Target, a DUF1642 domain-containing protein from Lactobacillaceae: MPDDLPVIPMAAGDEIEIAKMRGQSIIELLEPLYSTDTLKTSQSVTGVWTWAVDHSDTFARAWLLGVWRVEETGEIVKLEAEK

Starting nanobody, numbered sequentially along the chain: QVQLQESGGGVVGPGGSLRLACAFSGRTSSVSVVAWFRQTPGEERDFVAAIKRSSGRTSYGDFVEGRFTITRDNAKNTVNLQMNFLKPEDTADYYCAAGAILRGEPSRTYWGQGTQVTVSS

All structures and binding outcomes below are computational predictions, and none was measured.

## Variant 1

With K52R in CDR2, the modelled interface deteriorated sharply from the starting design. Lys52 had lain against target Asp14 and Glu17, forming salt bridges with both. Arginine kept the charge, but the variant could not be placed reliably on the target, so its larger head group may fit this acidic site poorly.

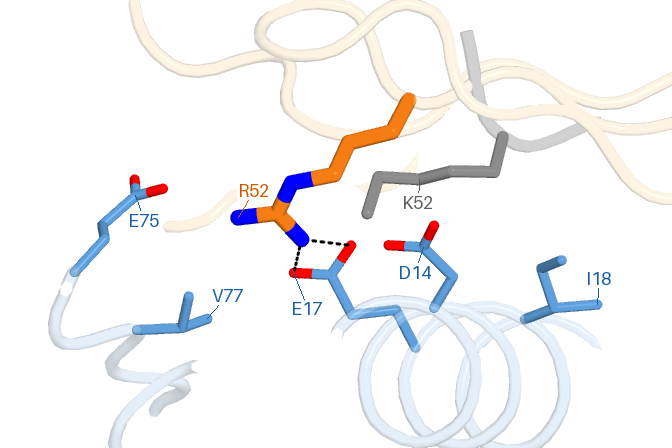
K52R near target Asp14 and Glu17, with the old side chain gray, the new one orange and target residues blue. The close-ups each come from a single predicted structure, whose polar contacts are dashed; a bond that most other predictions lack is treated as absent in the text.

## Variant 2

The CDR2 substitution S55T scored level with the starting design and was not kept. Serine and threonine both hydrogen-bonded to target Asp14, and the added methyl group appeared to contribute little.

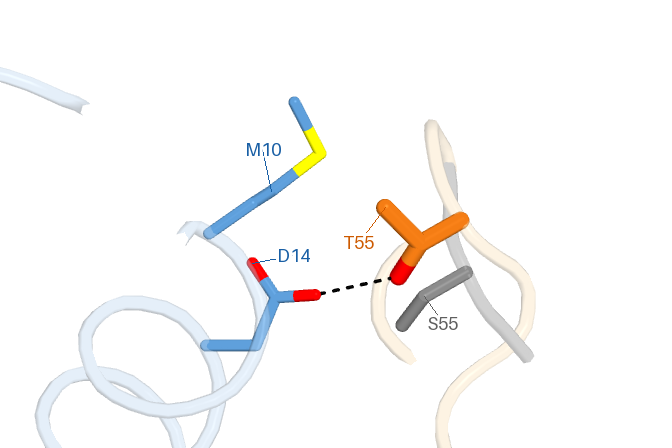
S55T beside target Met10 and Asp14.

## Variant 3

S59Y in CDR2, with S107N and R108K in CDR3, scored below the starting design. Tyr59 traded serine's hydrogen bond to target Arg22 for contacts with Glu15 and Ile18. Asn107 paired its backbone with target Lys78 and Glu80, while position 108 stayed peripheral. Losses elsewhere, including the bond from Ser55 to target Asp14, may have outweighed the gains.

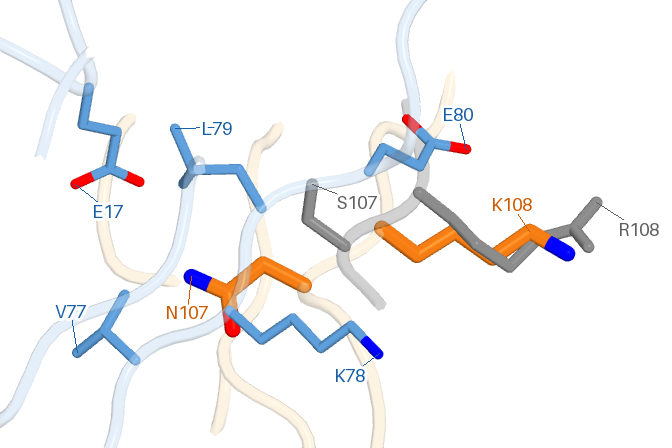
S107N and R108K with target Lys78, Leu79 and Glu80.

## Variant 4

S107G in CDR3 improved the modelled interface and became the running best. Glycine gave up serine's hydrogen bond to the target Glu80 backbone but stayed paired with Lys78. Binder Pro106 now rested against target Lys78, the Thr109 backbone bonded to target Glu80, and framework Phe37 reached target Met21. Removing the side chain may have let the loop settle closer to the target strand.

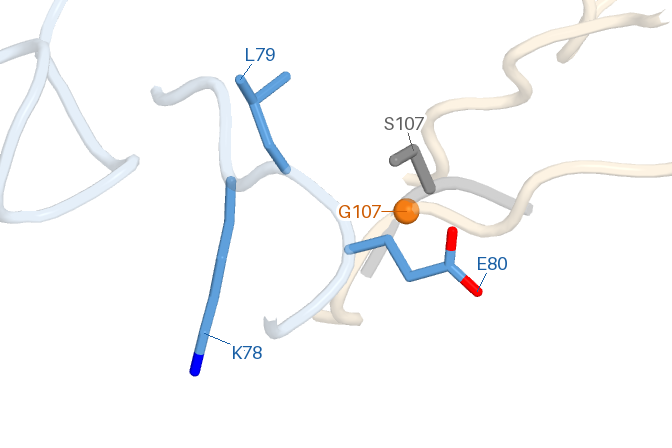
S107G alongside target Lys78, Leu79 and Glu80.

## Variant 5

Adding G99R in CDR3 gave a variant that scored below the running best. Like glycine, arginine only grazed target Met21, and it brushed Leu79 and Glu80 as lightly. Binder Phe37 lost its contact with Met21. In this setting, the long charged side chain apparently found no partner to repay its bulk.

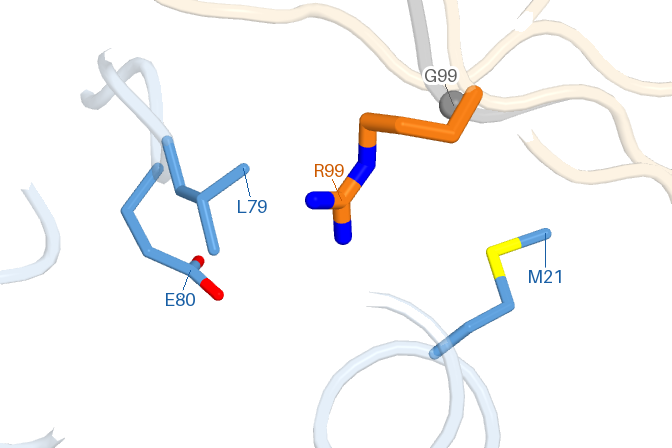
G99R near target Met21, Leu79 and Glu80.

## Variant 6

The modelled interface deteriorated with A98M in CDR3. Alanine and methionine each made only marginal contact with target Met21, so the contacts did not explain the decline.

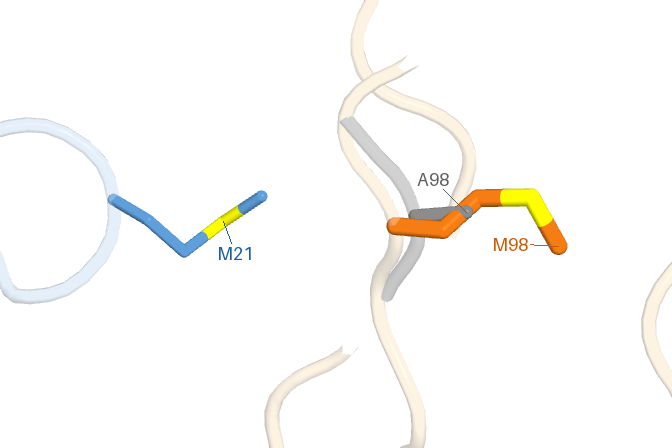
A98M beside target Met21.

## Variant 7

A97S, at the base of CDR3, left the modelled interface about as good as before and was not retained. Either residue merely brushed target Met21. Binder Arg103 gained a salt bridge to target Glu75 while Phe37 came away from target Met21, changes that may have cancelled.

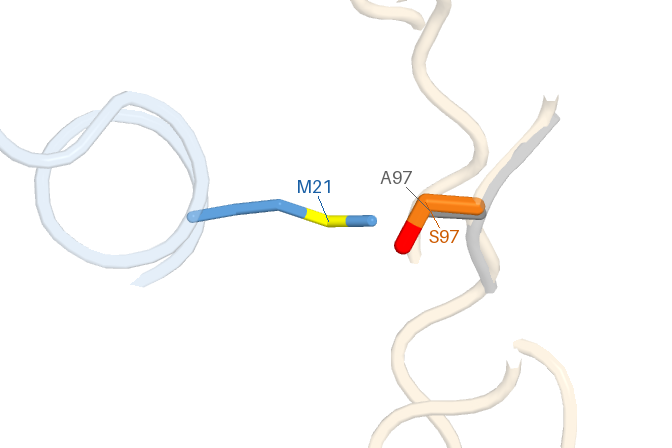
A97S with target Met21.

## Variant 8

I101K in CDR3 scored far below the running best. Isoleucine had nestled against target Glu17, Val77 and Leu79, whereas lysine kept only Val77 and formed no salt bridge with Glu17. Binder Phe37 also lost target Met21. This largely nonpolar patch probably suits a broad hydrophobic surface better than a flexible, charged chain.

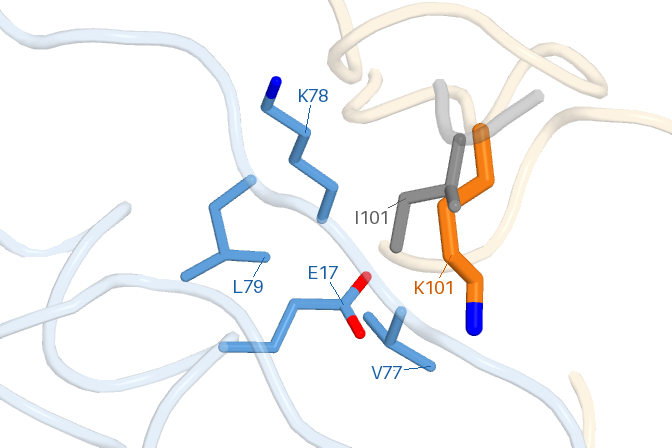
I101K among target Glu17, Val77 and Leu79.

## Variant 9

Together, S59W in CDR2 and G99R and I101Y in CDR3 improved the modelled interface, and all were carried forward. Trp59 replaced serine's bond to target Arg22 with packing across Asp14, Glu15 and Ile18 on the helix, plus a hydrogen bond to Glu15. Tyr101 preserved isoleucine's packing and added a hydrogen bond to target Glu17. Both rings offer a nonpolar face and a hydrogen-bond donor, a plausible match for hydrophobic patches edged with acids.

Arg99, unfavorable alone, now lay against target Met21. Binder Arg57 gained a salt bridge to target Asp14 as Ser55 lost its bond there. The gain could not be assigned to any one substitution.

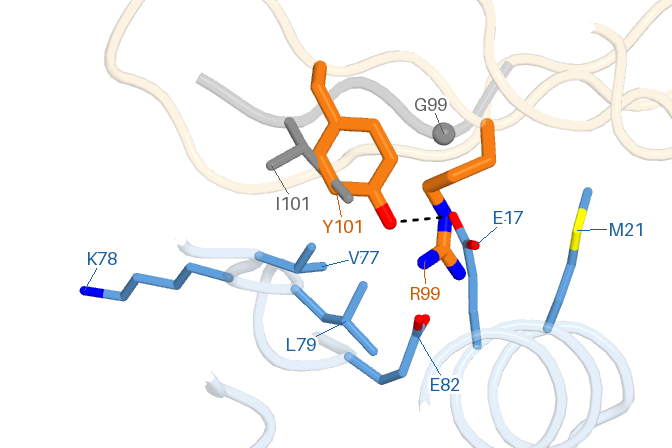
I101Y and G99R with target Glu17, Met21, Val77 and Leu79.

## Variant 10

The reversions W59S, Y101I and G107S, combined with R108K, scored far below the new running best. Ser59 regained target Arg22 but gave up tryptophan's packing on the helix, and Ile101 scarcely reached its patch. Ser107 kept backbone pairing with target Lys78 but not Glu80, both of which Gly107 had by then engaged. Lys108 lacked the salt bridge that Arg108 made to target Glu80 in the running best.

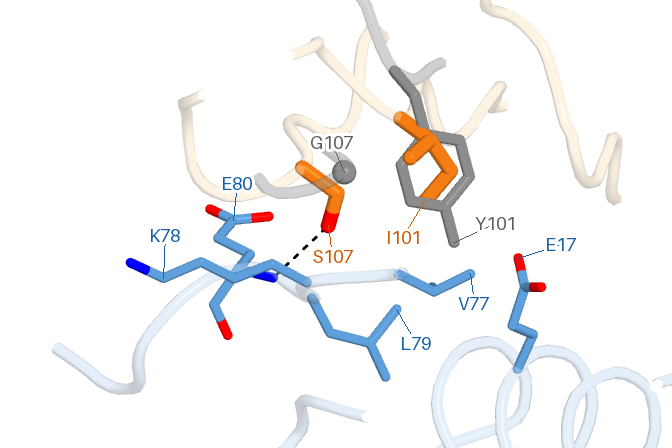
Y101I and G107S near target Glu17 and Val77 through Glu80.

## Variant 11

A97S, now in the background carrying Trp59, Arg99 and Tyr101, scored on a par with the running best and was not adopted. Serine lost alanine's faint contact with target Met21, and binder Ala35 and Phe37 also left that residue. New CDR3 contacts with target Leu79 and Ala81 may have compensated.

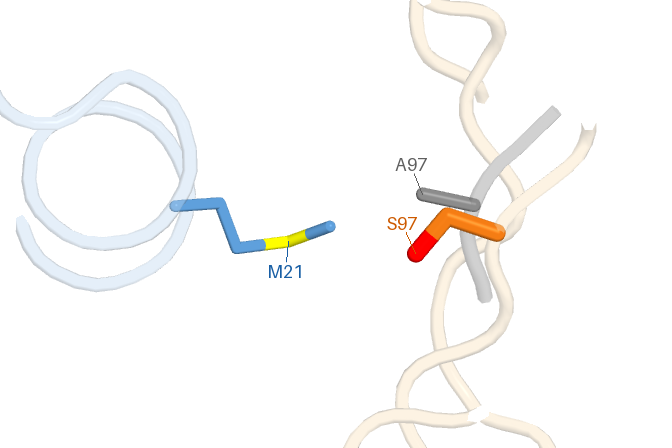
A97S near target Met21.

## Variant 12

When W59S, Y101I and G107S were combined with R108E, the modelled interface deteriorated. Tryptophan's helix packing disappeared, Ile101 held only target Leu79, and the backbone pairing at position 107 moved to that same residue. Glu108 made no lasting contact, as might be expected of an acid near target Glu80. Yet the decline was smaller than with Lys108 in variant 10, so charge at this position could not account for both results.

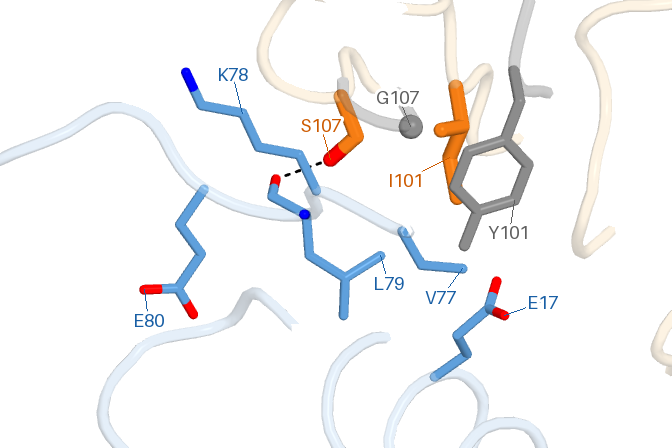
Y101I and G107S with target Lys78, Leu79 and Glu80.

## Variant 13

W59Y in CDR2 scored about the same as the running best, which kept tryptophan. Tyrosine no longer covered target Asp14 but retained the hydrogen bond to Glu15 and the packing against Glu15 and Ile18. Either aromatic donor therefore seemed adequate here, which suggests that Tyr59 alone was not behind the decline in variant 3.

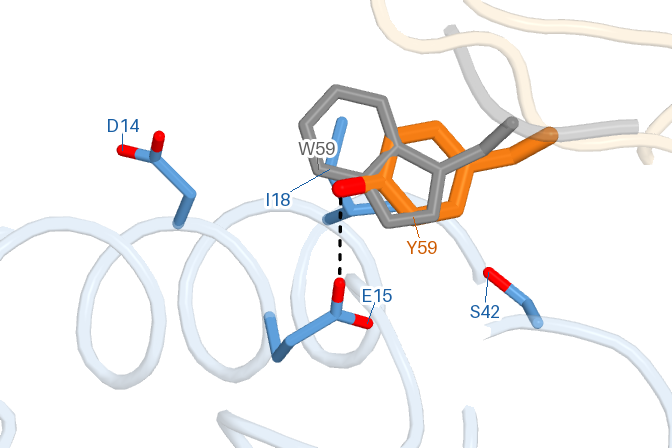
W59Y beside target Asp14, Glu15 and Ile18.

## Variant 14

A35H in CDR1, with Y101L, P106I and G107H in CDR3, made the modelled interface deteriorate severely. The nanobody shifted on the target, and Leu101 kept none of tyrosine's contacts. His35 still met target Met21, but Ile106 lost proline's contact with target Leu79. His107 leaned on target Val77 and lost the backbone pairing with Glu80. Replacing proline and glycine may have reshaped the loop, although no substitution was isolated.

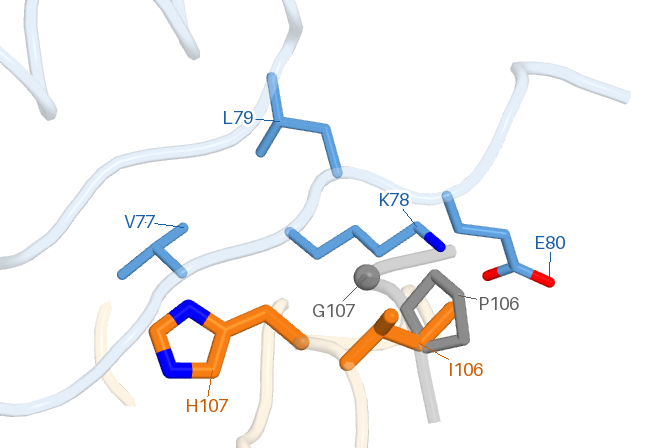
G107H and P106I along target Val77 through Glu80.

## Variant 15

The combination of W59Q in CDR2 with P106R and R108S in CDR3 scored far below the running best. Gln59 hydrogen-bonded to target Glu15 and Arg22 but packed only against Ile18. Arg106 lay toward target Glu80 and Ala81, leaving Lys78 and Leu79, and Ser108 lost arginine's hold on target Glu80. The new polar contacts apparently could not replace the lost packing.

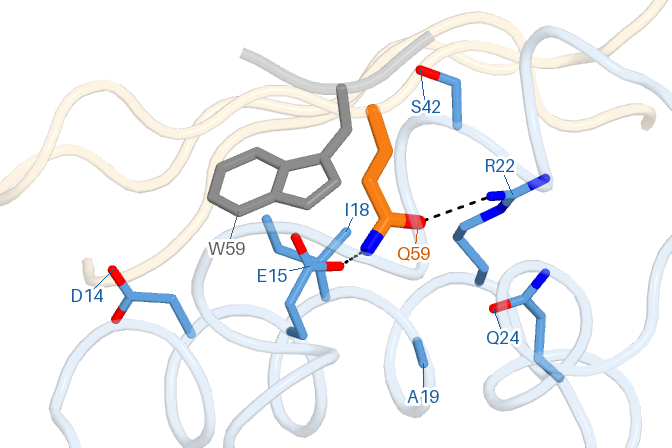
W59Q among target Glu15, Ile18 and Arg22.

## Variant 16

S32K in CDR1, R57K in CDR2, and R108H and T109V in CDR3 together scored above the running best and replaced it. Lys32 gave up serine's hydrogen bond to target Glu17, and Lys57 kept only the salt bridge to target Glu15, releasing Ala11 and Asp14. His108 stayed against target Glu80, with a hydrogen bond in place of the salt bridge.

Val109 settled onto target Met21, which threonine had only skimmed, while binder Arg99 moved from Met21 to target Leu79 and the Glu17 backbone. A better nonpolar match to methionine may have helped, but the individual effects were not separated.

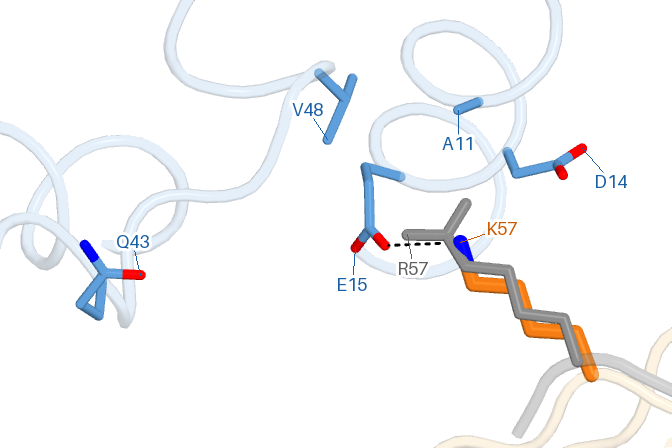
R57K near target Ala11, Asp14 and Glu15.

## What the predictions favored

Variant 16 was the best design overall and scored far above the start, with a confidently predicted interface. It carried S32K, R57K, S59W, G99R, I101Y, S107G, R108H and T109V.

Final sequence: QVQLQESGGGVVGPGGSLRLACAFSGRTSSVKVVAWFRQTPGEERDFVAAIKRSSGKTWYGDFVEGRFTITRDNAKNTVNLQMNFLKPEDTADYYCAARAYLRGEPGHVYWGQGTQVTVSS

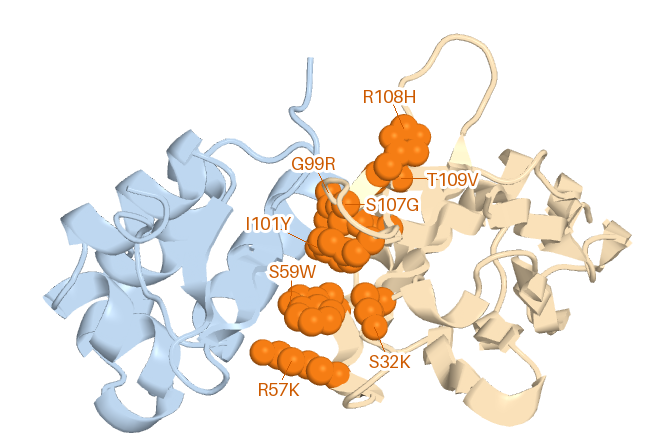
The final complex, with the target pale blue, the binder pale orange and side chains that differ from the start as orange spheres.

Along the target helix, the predictions favored positive side chains facing the acids: binder Lys52 at Asp14, Lys57 at Glu15 and Arg99 at Glu17, although Arg99 was accepted only alongside other substitutions. They also favored aromatic hydrogen-bond donors, with tryptophan or tyrosine at position 59 over target Glu15 and Ile18, and Tyr101 linking target Glu17 to Val77 and Leu79. Nonpolar binder residues Ala35, Phe37, Phe47 and Val109 covered target Met21 and Arg22.

Along target Lys78 through Glu80, the preferred binder loop had Pro106 for packing, Gly107 for backbone pairing, and histidine or arginine at position 108. The models argued against arginine at binder position 52, methionine at 98 and lysine at 101, and against combinations that removed the aromatic rings or replaced the proline–glycine pair.